# A nanobody against a Chloroflexota ester cyclase

The starting design was a nanobody with all three CDR loops set against an ester cyclase from a Chloroflexota bacterium. Every structure and binding outcome here was computed, not measured.

Target: MSDLTSRNKALMRRVYEELWNQARASQAVEIFDRPQGVERFVSQFLSSFPDLQHTIEEMIAEDDRVAVRFSARGTHTGQWLHFAPTGLSIQYTGVTLARFARDKIIAHETWWDKAGLMEQIMGGKQ

Starting binder: QVQLVESGGGLVQAGGSLRLSCAVSGRSLLDFTMGWFRQAPGKEREFVAGIDWDGSRTYVADSAKGRFTISRDNAKNSVYLQMDSLKPEDTALYYCAARASYDFFRSTSESQYDYWGQGTQVTVSS

This is the structural model for those sequences.
């Protein structure tokens, strides 16, 4: 494992541990080359699920890429999309693939179970 | 309440051009990755083009590559689809969609988009 992949994995871990789990969206400026979109999204998503906690289930790195399989748990206590808060416990899983340059994330894509989250919220109201 | 309203559709002869507009209200366009989708009669809705939250990256579907251009004007809170060299196969109902996301993503799946417009009809005669 190269020193580069170790540094990239450390940066990726900070996304989950600092931005998400400690609600420090402003730390995006240290990790992402275009941090403003990340900061807005994390802040807004945490307004819906302010106790959200991510767990890194698996992290692999090769060359300039890191992939993470994660899970998340929280409580639906704020407006999310068109859904008023339900107070329900929620959970979901996903995968992020990130590309790095100069110790910054320069591109990333996340596939996550948004449909499953919507079903949890709607099912609890039925 | 976020609303997306498409305009600019109509009837055009093959080889012609149209410019579609999508006005976003309720939230800043900077919160969103934006996309255009279309649905021809009897077919599944399909991705046409997408643009990230700051406009720095765009995707265009292979069927429209070189002919369609997506752009955004954050001051007008609007997204545009310039359609040139139109073909009868481009006849469809065109939808604007918004995705609240911190990642740049080729969001070709409609399930990844959070808000949708009502659509504007484009009809290309031969």
């Amino acid at each position: 494992m190269s020193d580069l992949t170790s540094r990239n994995k450390a940066l990726m871990r900070r996304v989950y541990e600092e931005l998400w789990n400690q609600a420090r969206a402003s730390q995006a400026v240290e990790i992402f080359d275009r941090p403003q979109g990340v900061e807005r999204f994390v802040s807004q998503f945490l307004s819906s699920f302010p106790d959200l906690q991510h767990t890194i289930e698996e992290m692999i790195a090769e060359d300039d890429r890191v992939a993470v399989r994660f899970s998340a748990r929280g409580t639906h206590t704020g407006q999310w999309l068109h859904f008023a808060p339900t107070g329900l416990s929620i959970q979901y899983t996903g995968v992020t693939l990130a590309r790095f340059a100069r110790d910054k994330i320069i591109a990333h894509e996340t596939w996550w179970d948004k449909a499953g989250l919507m079903e949890q919220i709607m099912g609890g109201k039925q | 309440q976020v609303q997306l309203v498409e305009s600019g559709g109509g009837l055009v002869q093959a080889g012609g051009s149209l410019r579609l507009s999508c006005a976003v209200s309720g939230r800043s366009l900077l919160d969103f990755t934006m996309g255009w989708f279309r649905q021809a009669p009897g077919k599944e809705r399909e991705f046409v083009a997408g643009i990230d939250w700051d406009g720095s990256r765009t995707y265009v579907a292979d069927s429209a590559k070189g002919r369609f251009t997506i752009s955004r004007d954050n001051a007008k809170n609007s997204v545009y689809l310039q359609m040139d060299s139109l073909k009868p196969e481009d006849t469809a109902l065109y939808y604007c969609a918004a995705r609240a996301s911190y990642d740049f993503f080729r969001s070709t799946s409609e399930s990844q988009y959070d808000y949708w417009g009502q659509g504007t009809q484009v009809t290309v005669s031969s």

Numbering runs sequentially along each chain, without an antibody scheme. CDR1 met the target's helical Arg40 and Gln44, while CDR2 gathered around its loop residue Arg34. CDR3 reached between the target's Phe41 helix and His108 strand, then across to its Leu81 and Lys114.

## 1. Positions 31 and 113

The first candidate had glycine in place of Asp31 in CDR1 and histidine in place of Tyr113 in CDR3. The aspartate had salt-bridged target Arg40 and hydrogen-bonded target Gln44; the tyrosine's backbone had bonded to target Lys114.

Against the starting baseline, these changes were predicted to leave a far poorer binder. No reliable pose emerged. Losing the carboxylate was a plausible cause, though neither change was tested alone.

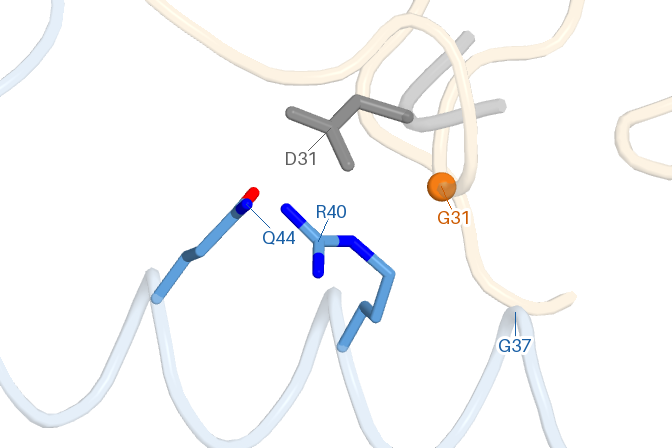
Glycine (orange) in place of Asp31 (gray), with target Gly37, Arg40 and Gln44 (blue). The close-ups each come from a single predicted structure, whose polar contacts are dashed; the description keeps to bonds found in a majority of the models.

## 2. Positions 31 and 115

Next came tyrosine in place of Asp31 and alanine in place of Tyr115, whose ring in CDR3 had rested against target Leu81 and His82.

Predicted recognition of the target was far poorer, and the binder could not be placed with confidence. Either the missing charge or the missing ring could have been responsible.

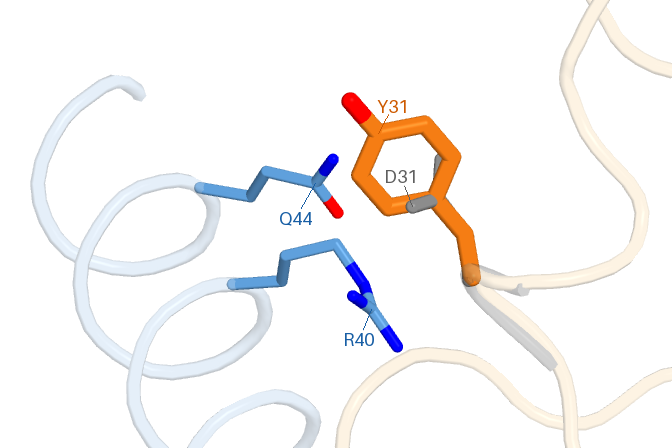
Tyrosine in place of Asp31, overlaid on the earlier pose, with target Arg40 and Gln44.

## 3. Positions 101 and 102

CDR3 received asparagine in place of Ser101 and lysine in place of Tyr102. The serine had grazed target Phe41; the tyrosine had nestled among target Trp20, Val38, Phe41 and His108.

In modelled binding, this candidate was severely impaired. Its pose was uncertain, but a charged lysine probably suited that largely nonpolar site badly.

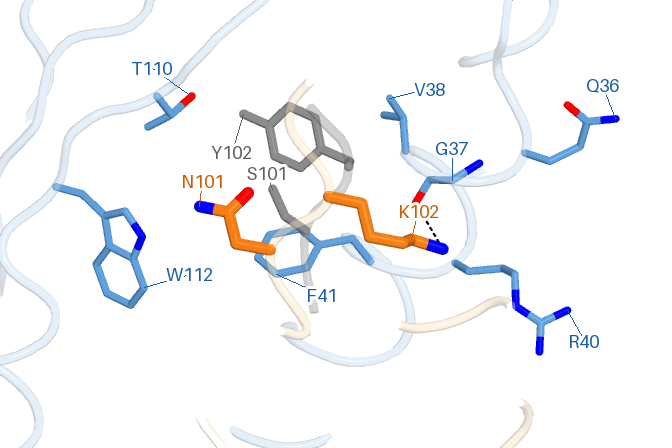
Asparagine in place of Ser101 and lysine in place of Tyr102, near target Val38 and Phe41.

## 4. Position 53

This candidate put aspartate in place of Trp53, which had lain along target Gln36, Gly37 and Arg40 from CDR2.

It was expected to engage the target about as tightly as the baseline, and was not kept. The aspartate salt-bridged target Arg40, perhaps offsetting the lost ring packing and the loss of CDR3 hydrogen bonds to target His108 and Thr110.

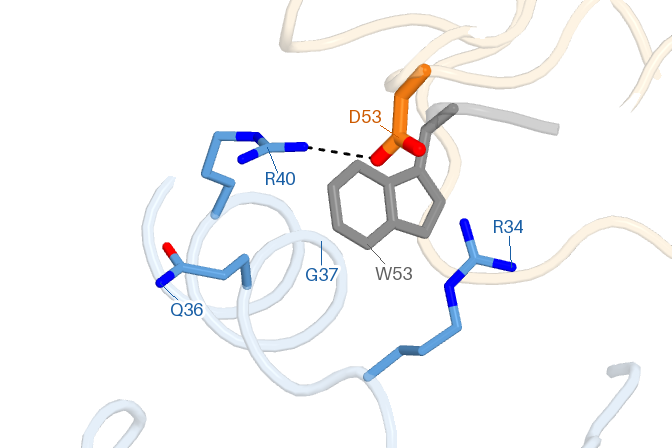
Aspartate in place of Trp53, with target Gln36, Gly37 and Arg40.

## 5. Position 102

The sole change was leucine in place of Tyr102, the ring lodged between target Phe41 and His108.

Against the baseline, leucine likely lost on predicted binding. No dependable pose remained. Hydrophobicity alone seemed insufficient where a broad, flat ring had fitted.

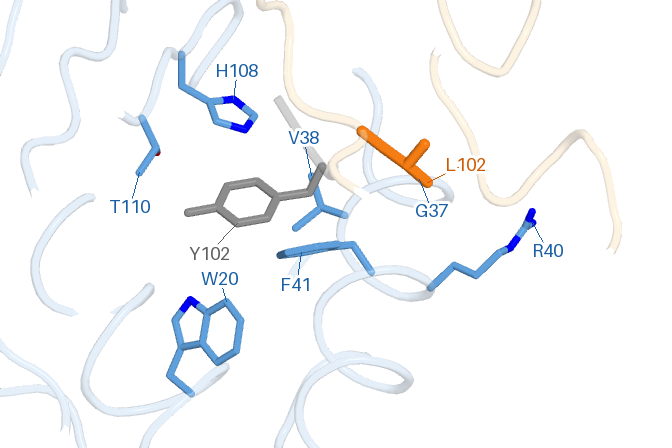
Leucine in place of Tyr102, with target Trp20, Val38, Phe41 and His108.

## 6. Position 100

Here CDR3 carried valine in place of Ala100, which had only brushed target Phe41.

Valine was predicted to make a better binder, and this became the baseline. It packed against target Phe41, so its extra methyl groups probably filled spare room beside that ring.

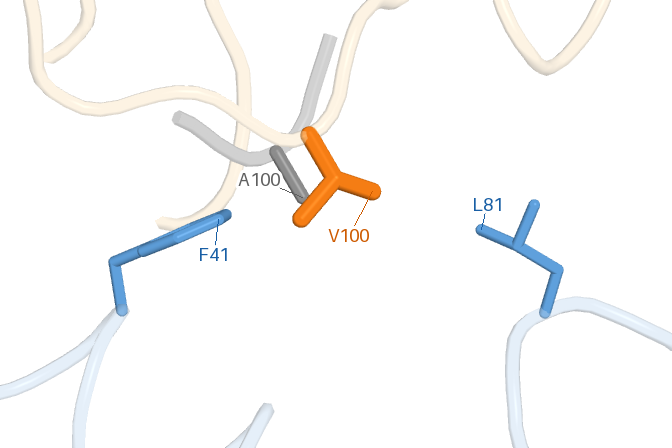
Valine in place of Ala100, with target Phe41 and Leu81.

## 7. Positions 102 and 105

Phenylalanine in place of Tyr102 came with leucine in place of Phe105, also in CDR3. The tyrosine had contacted target Gly37, Val38, Phe41 and His108; Phe105 had no consistent partner in this baseline.

Computed recognition was better, and both changes were kept. Binder Phe102 retained most of the packing and made a backbone hydrogen bond to target His108, while binder Leu105 settled against target Glu109 and Trp111. A better nonpolar fit at either site could explain the gain.

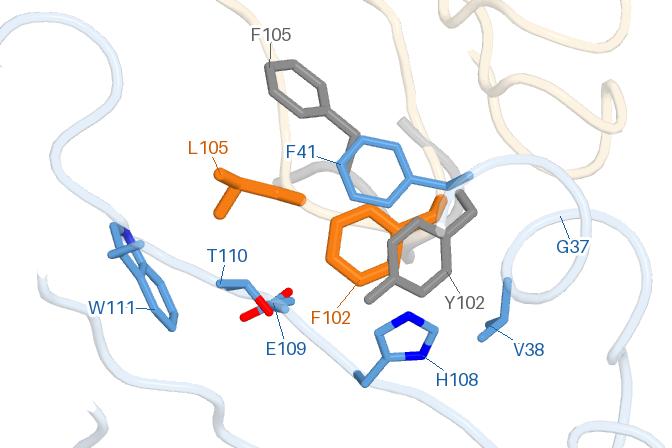
Phenylalanine in place of Tyr102 and leucine in place of Phe105, with target Phe41, His108, Glu109 and Trp111.

## 8. Positions 30, 56 and 105

This candidate combined glutamate in place of Leu30 (CDR1), arginine in place of Ser56 (CDR2) and phenylalanine in place of Leu105. Respectively, the old residues had bonded through the backbone to target Arg40, skimmed target Arg34, and covered target Glu109 and Trp111.

Predicted binding was greatly impaired. Yet binder positions 30 and 105 kept their contacts, and the arginine salt-bridged target Asp33 while lying against the like-charged target Arg34. The contacts did not explain so large a loss.

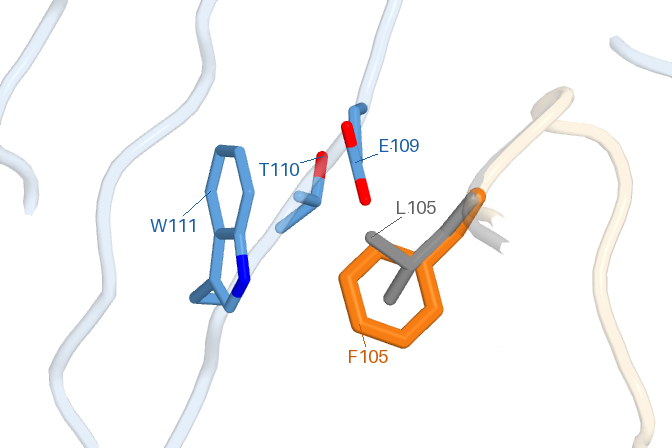
Phenylalanine in place of Leu105, with target Glu109, Thr110 and Trp111.

## 9. Position 101

The change was aspartate in place of Ser101, at the fringe of target Phe41.

This binder was expected to hold the target less tightly than the baseline. The aspartate only grazed target Phe41 and Trp112, while binder Val100 lost its packing and binder Phe102 its backbone hydrogen bond. An unpaired charge beside aromatic rings may have unsettled the loop.

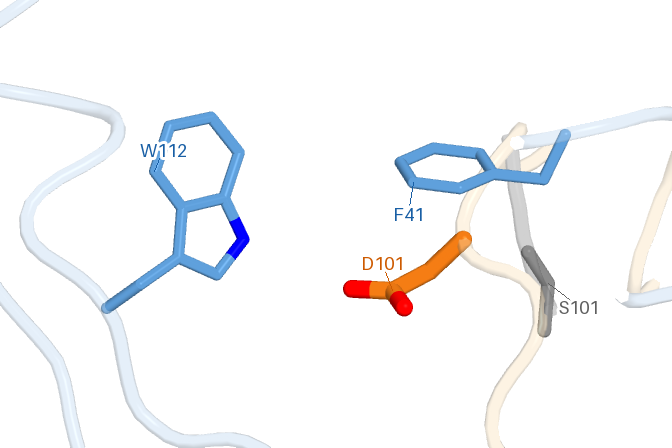
Aspartate in place of Ser101, with target Phe41 and Trp112.

## 10. Positions 102 and 108

CDR3 took tyrosine in place of Phe102, which had touched target Val38, Phe41 and His108, and arginine in place of Thr108, which had no lasting contact.

The pair likely lost to the baseline on computed binding. The tyrosine packed similarly but lacked the backbone bond to target His108, and the arginine found no partner. The site may prefer a ring without a hydroxyl, although the second change clouded that reading.

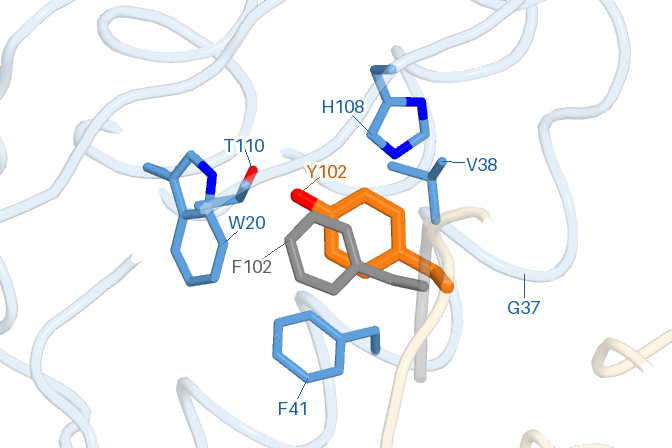
Tyrosine in place of Phe102, with target Val38, Phe41 and His108.

## 11. Positions 33, 56 and 110

The changes were isoleucine in place of Thr33 (CDR1), arginine in place of Ser56 and proline in place of Glu110 (CDR3). The serine had lightly touched target Arg34; the others had no stable contact.

Together they were predicted to give a better binder, and all were carried forward. The arginine lay against target Arg34 despite their shared charge, and binder Asp52 regained its salt bridge there. Isoleucine and proline made no steady contact but may have shaped their loops. Since this arginine also appeared in candidate 8, its own contribution remained unclear.

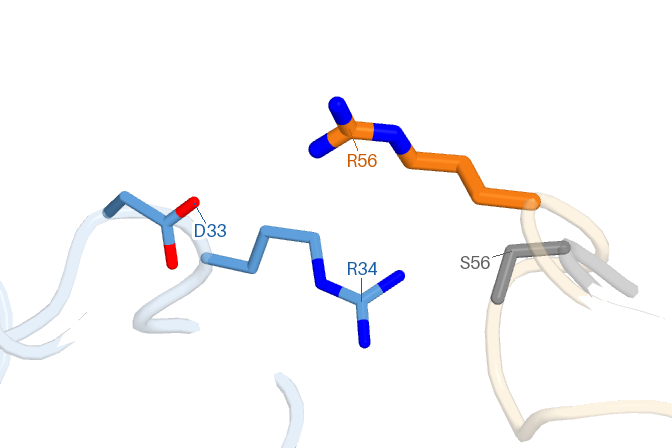
Arginine in place of Ser56, with target Asp33 and Arg34.

## 12. Positions 27 and 53

Asparagine in place of Arg27 in CDR1 accompanied leucine in place of Trp53. The arginine had hydrogen-bonded target Gln44, and the tryptophan had covered target Gln36 and Gly37.

Modelled recognition was far poorer. The asparagine held no contact and the leucine scarcely reached target Gly37. Both were probably too short, and unlike candidate 4, no new salt bridge compensated.

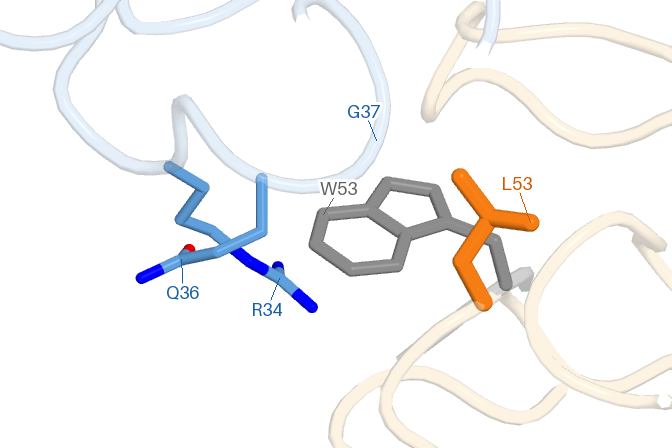
Leucine in place of Trp53, with target Arg34, Gln36 and Gly37.

## 13. Positions 101 and 102

This candidate had leucine in place of Ser101, which had brushed target Phe41, and lysine in place of Phe102, which had sat among target Gly37, Val38, Phe41 and His108.

Computed binding was badly impaired, with no trustworthy pose. As in candidate 3, exchanging the ring for a charge was the likelier cause, though position 101 again changed too.

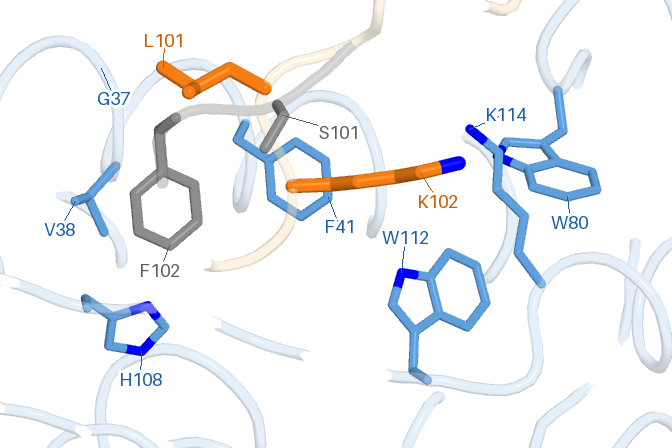
Leucine in place of Ser101 and lysine in place of Phe102, overlaid on the earlier pose, with target Phe41 and His108.

## 14. Position 115

The single change was arginine in place of Tyr115, which had leaned on target Leu81.

The binder was predicted to engage far less tightly than the baseline, and its placement was unresolved. That nonpolar contact apparently needed a bulky, uncharged partner, consistent with the alanine in candidate 2.

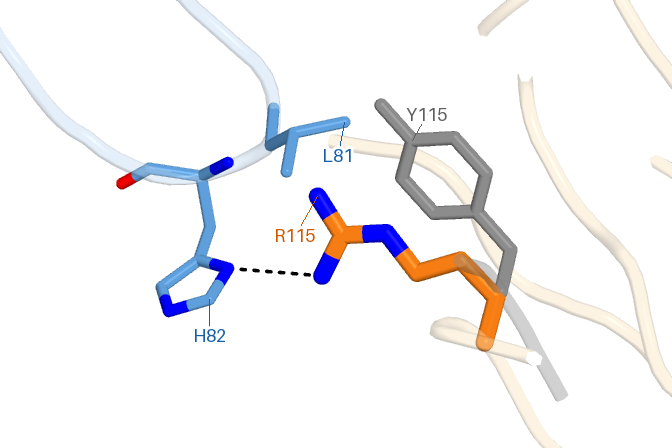
Arginine in place of Tyr115, with target Leu81 and His82.

## 15. Positions 27, 54 and 114

This candidate put lysine in place of Arg27, glutamate in place of Asp54 (CDR2) and histidine in place of Asp114 (CDR3). The arginine had bonded to target Gln44, and the aspartates had salt-bridged target Arg34 and Lys114, respectively.

Against the baseline, it likely lost heavily on predicted binding. No convincing pose emerged. Altered reach or the missing negative charge could have broken these polar pairings.

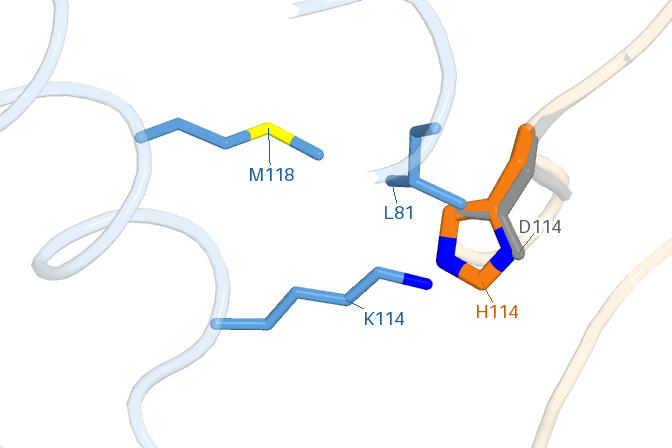
Histidine in place of Asp114, overlaid on the earlier pose, with target Leu81, Lys114 and Met118.

## What the predictions favored

Candidate 11 was the best design, with a confidently modelled interface and predicted binding far better than the start's. It had accumulated Ile33, Arg56, Val100, Phe102, Leu105 and Pro110.

Final binder: QVQLVESGGGLVQAGGSLRLSCAVSGRSLLDFIMGWFRQAPGKEREFVAGIDWDGRRTYVADSAKGRFTISRDNAKNSVYLQMDSLKPEDTALYYCAARVSFDFLRSTSPSQYDYWGQGTQVTVSS

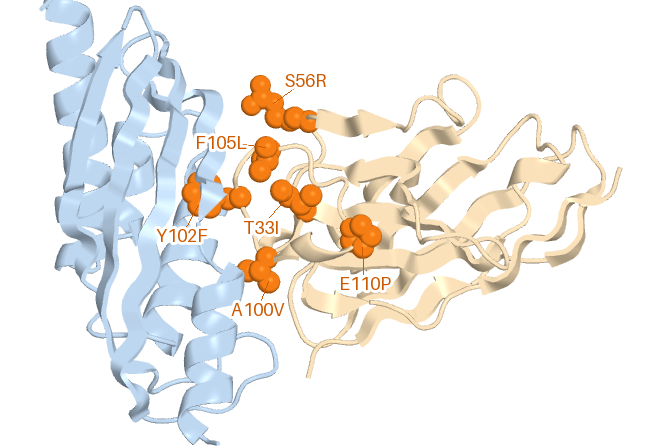
The final complex, with the target pale blue, the binder pale orange and side chains differing from the start as orange spheres.

The predictions favored nonpolar packing from CDR3: valine at 100 against target Phe41, an aromatic ring at 102 between target Phe41 and His108, and tyrosine at 115 on target Leu81. Phenylalanine at 102 and leucine at 105, beside target Trp111, were favored as a pair.

Around that core, they favored keeping binder aspartates opposite the target's positive charges: 31 at Arg40, 52 and 54 at Arg34, and 114 at Lys114, though none was tested alone. Binder position 53 accepted either tryptophan or a salt-bridging aspartate. The predictions argued against charge at binder positions 101, 102 and 115, and against shortening contact side chains without supplying a replacement interaction.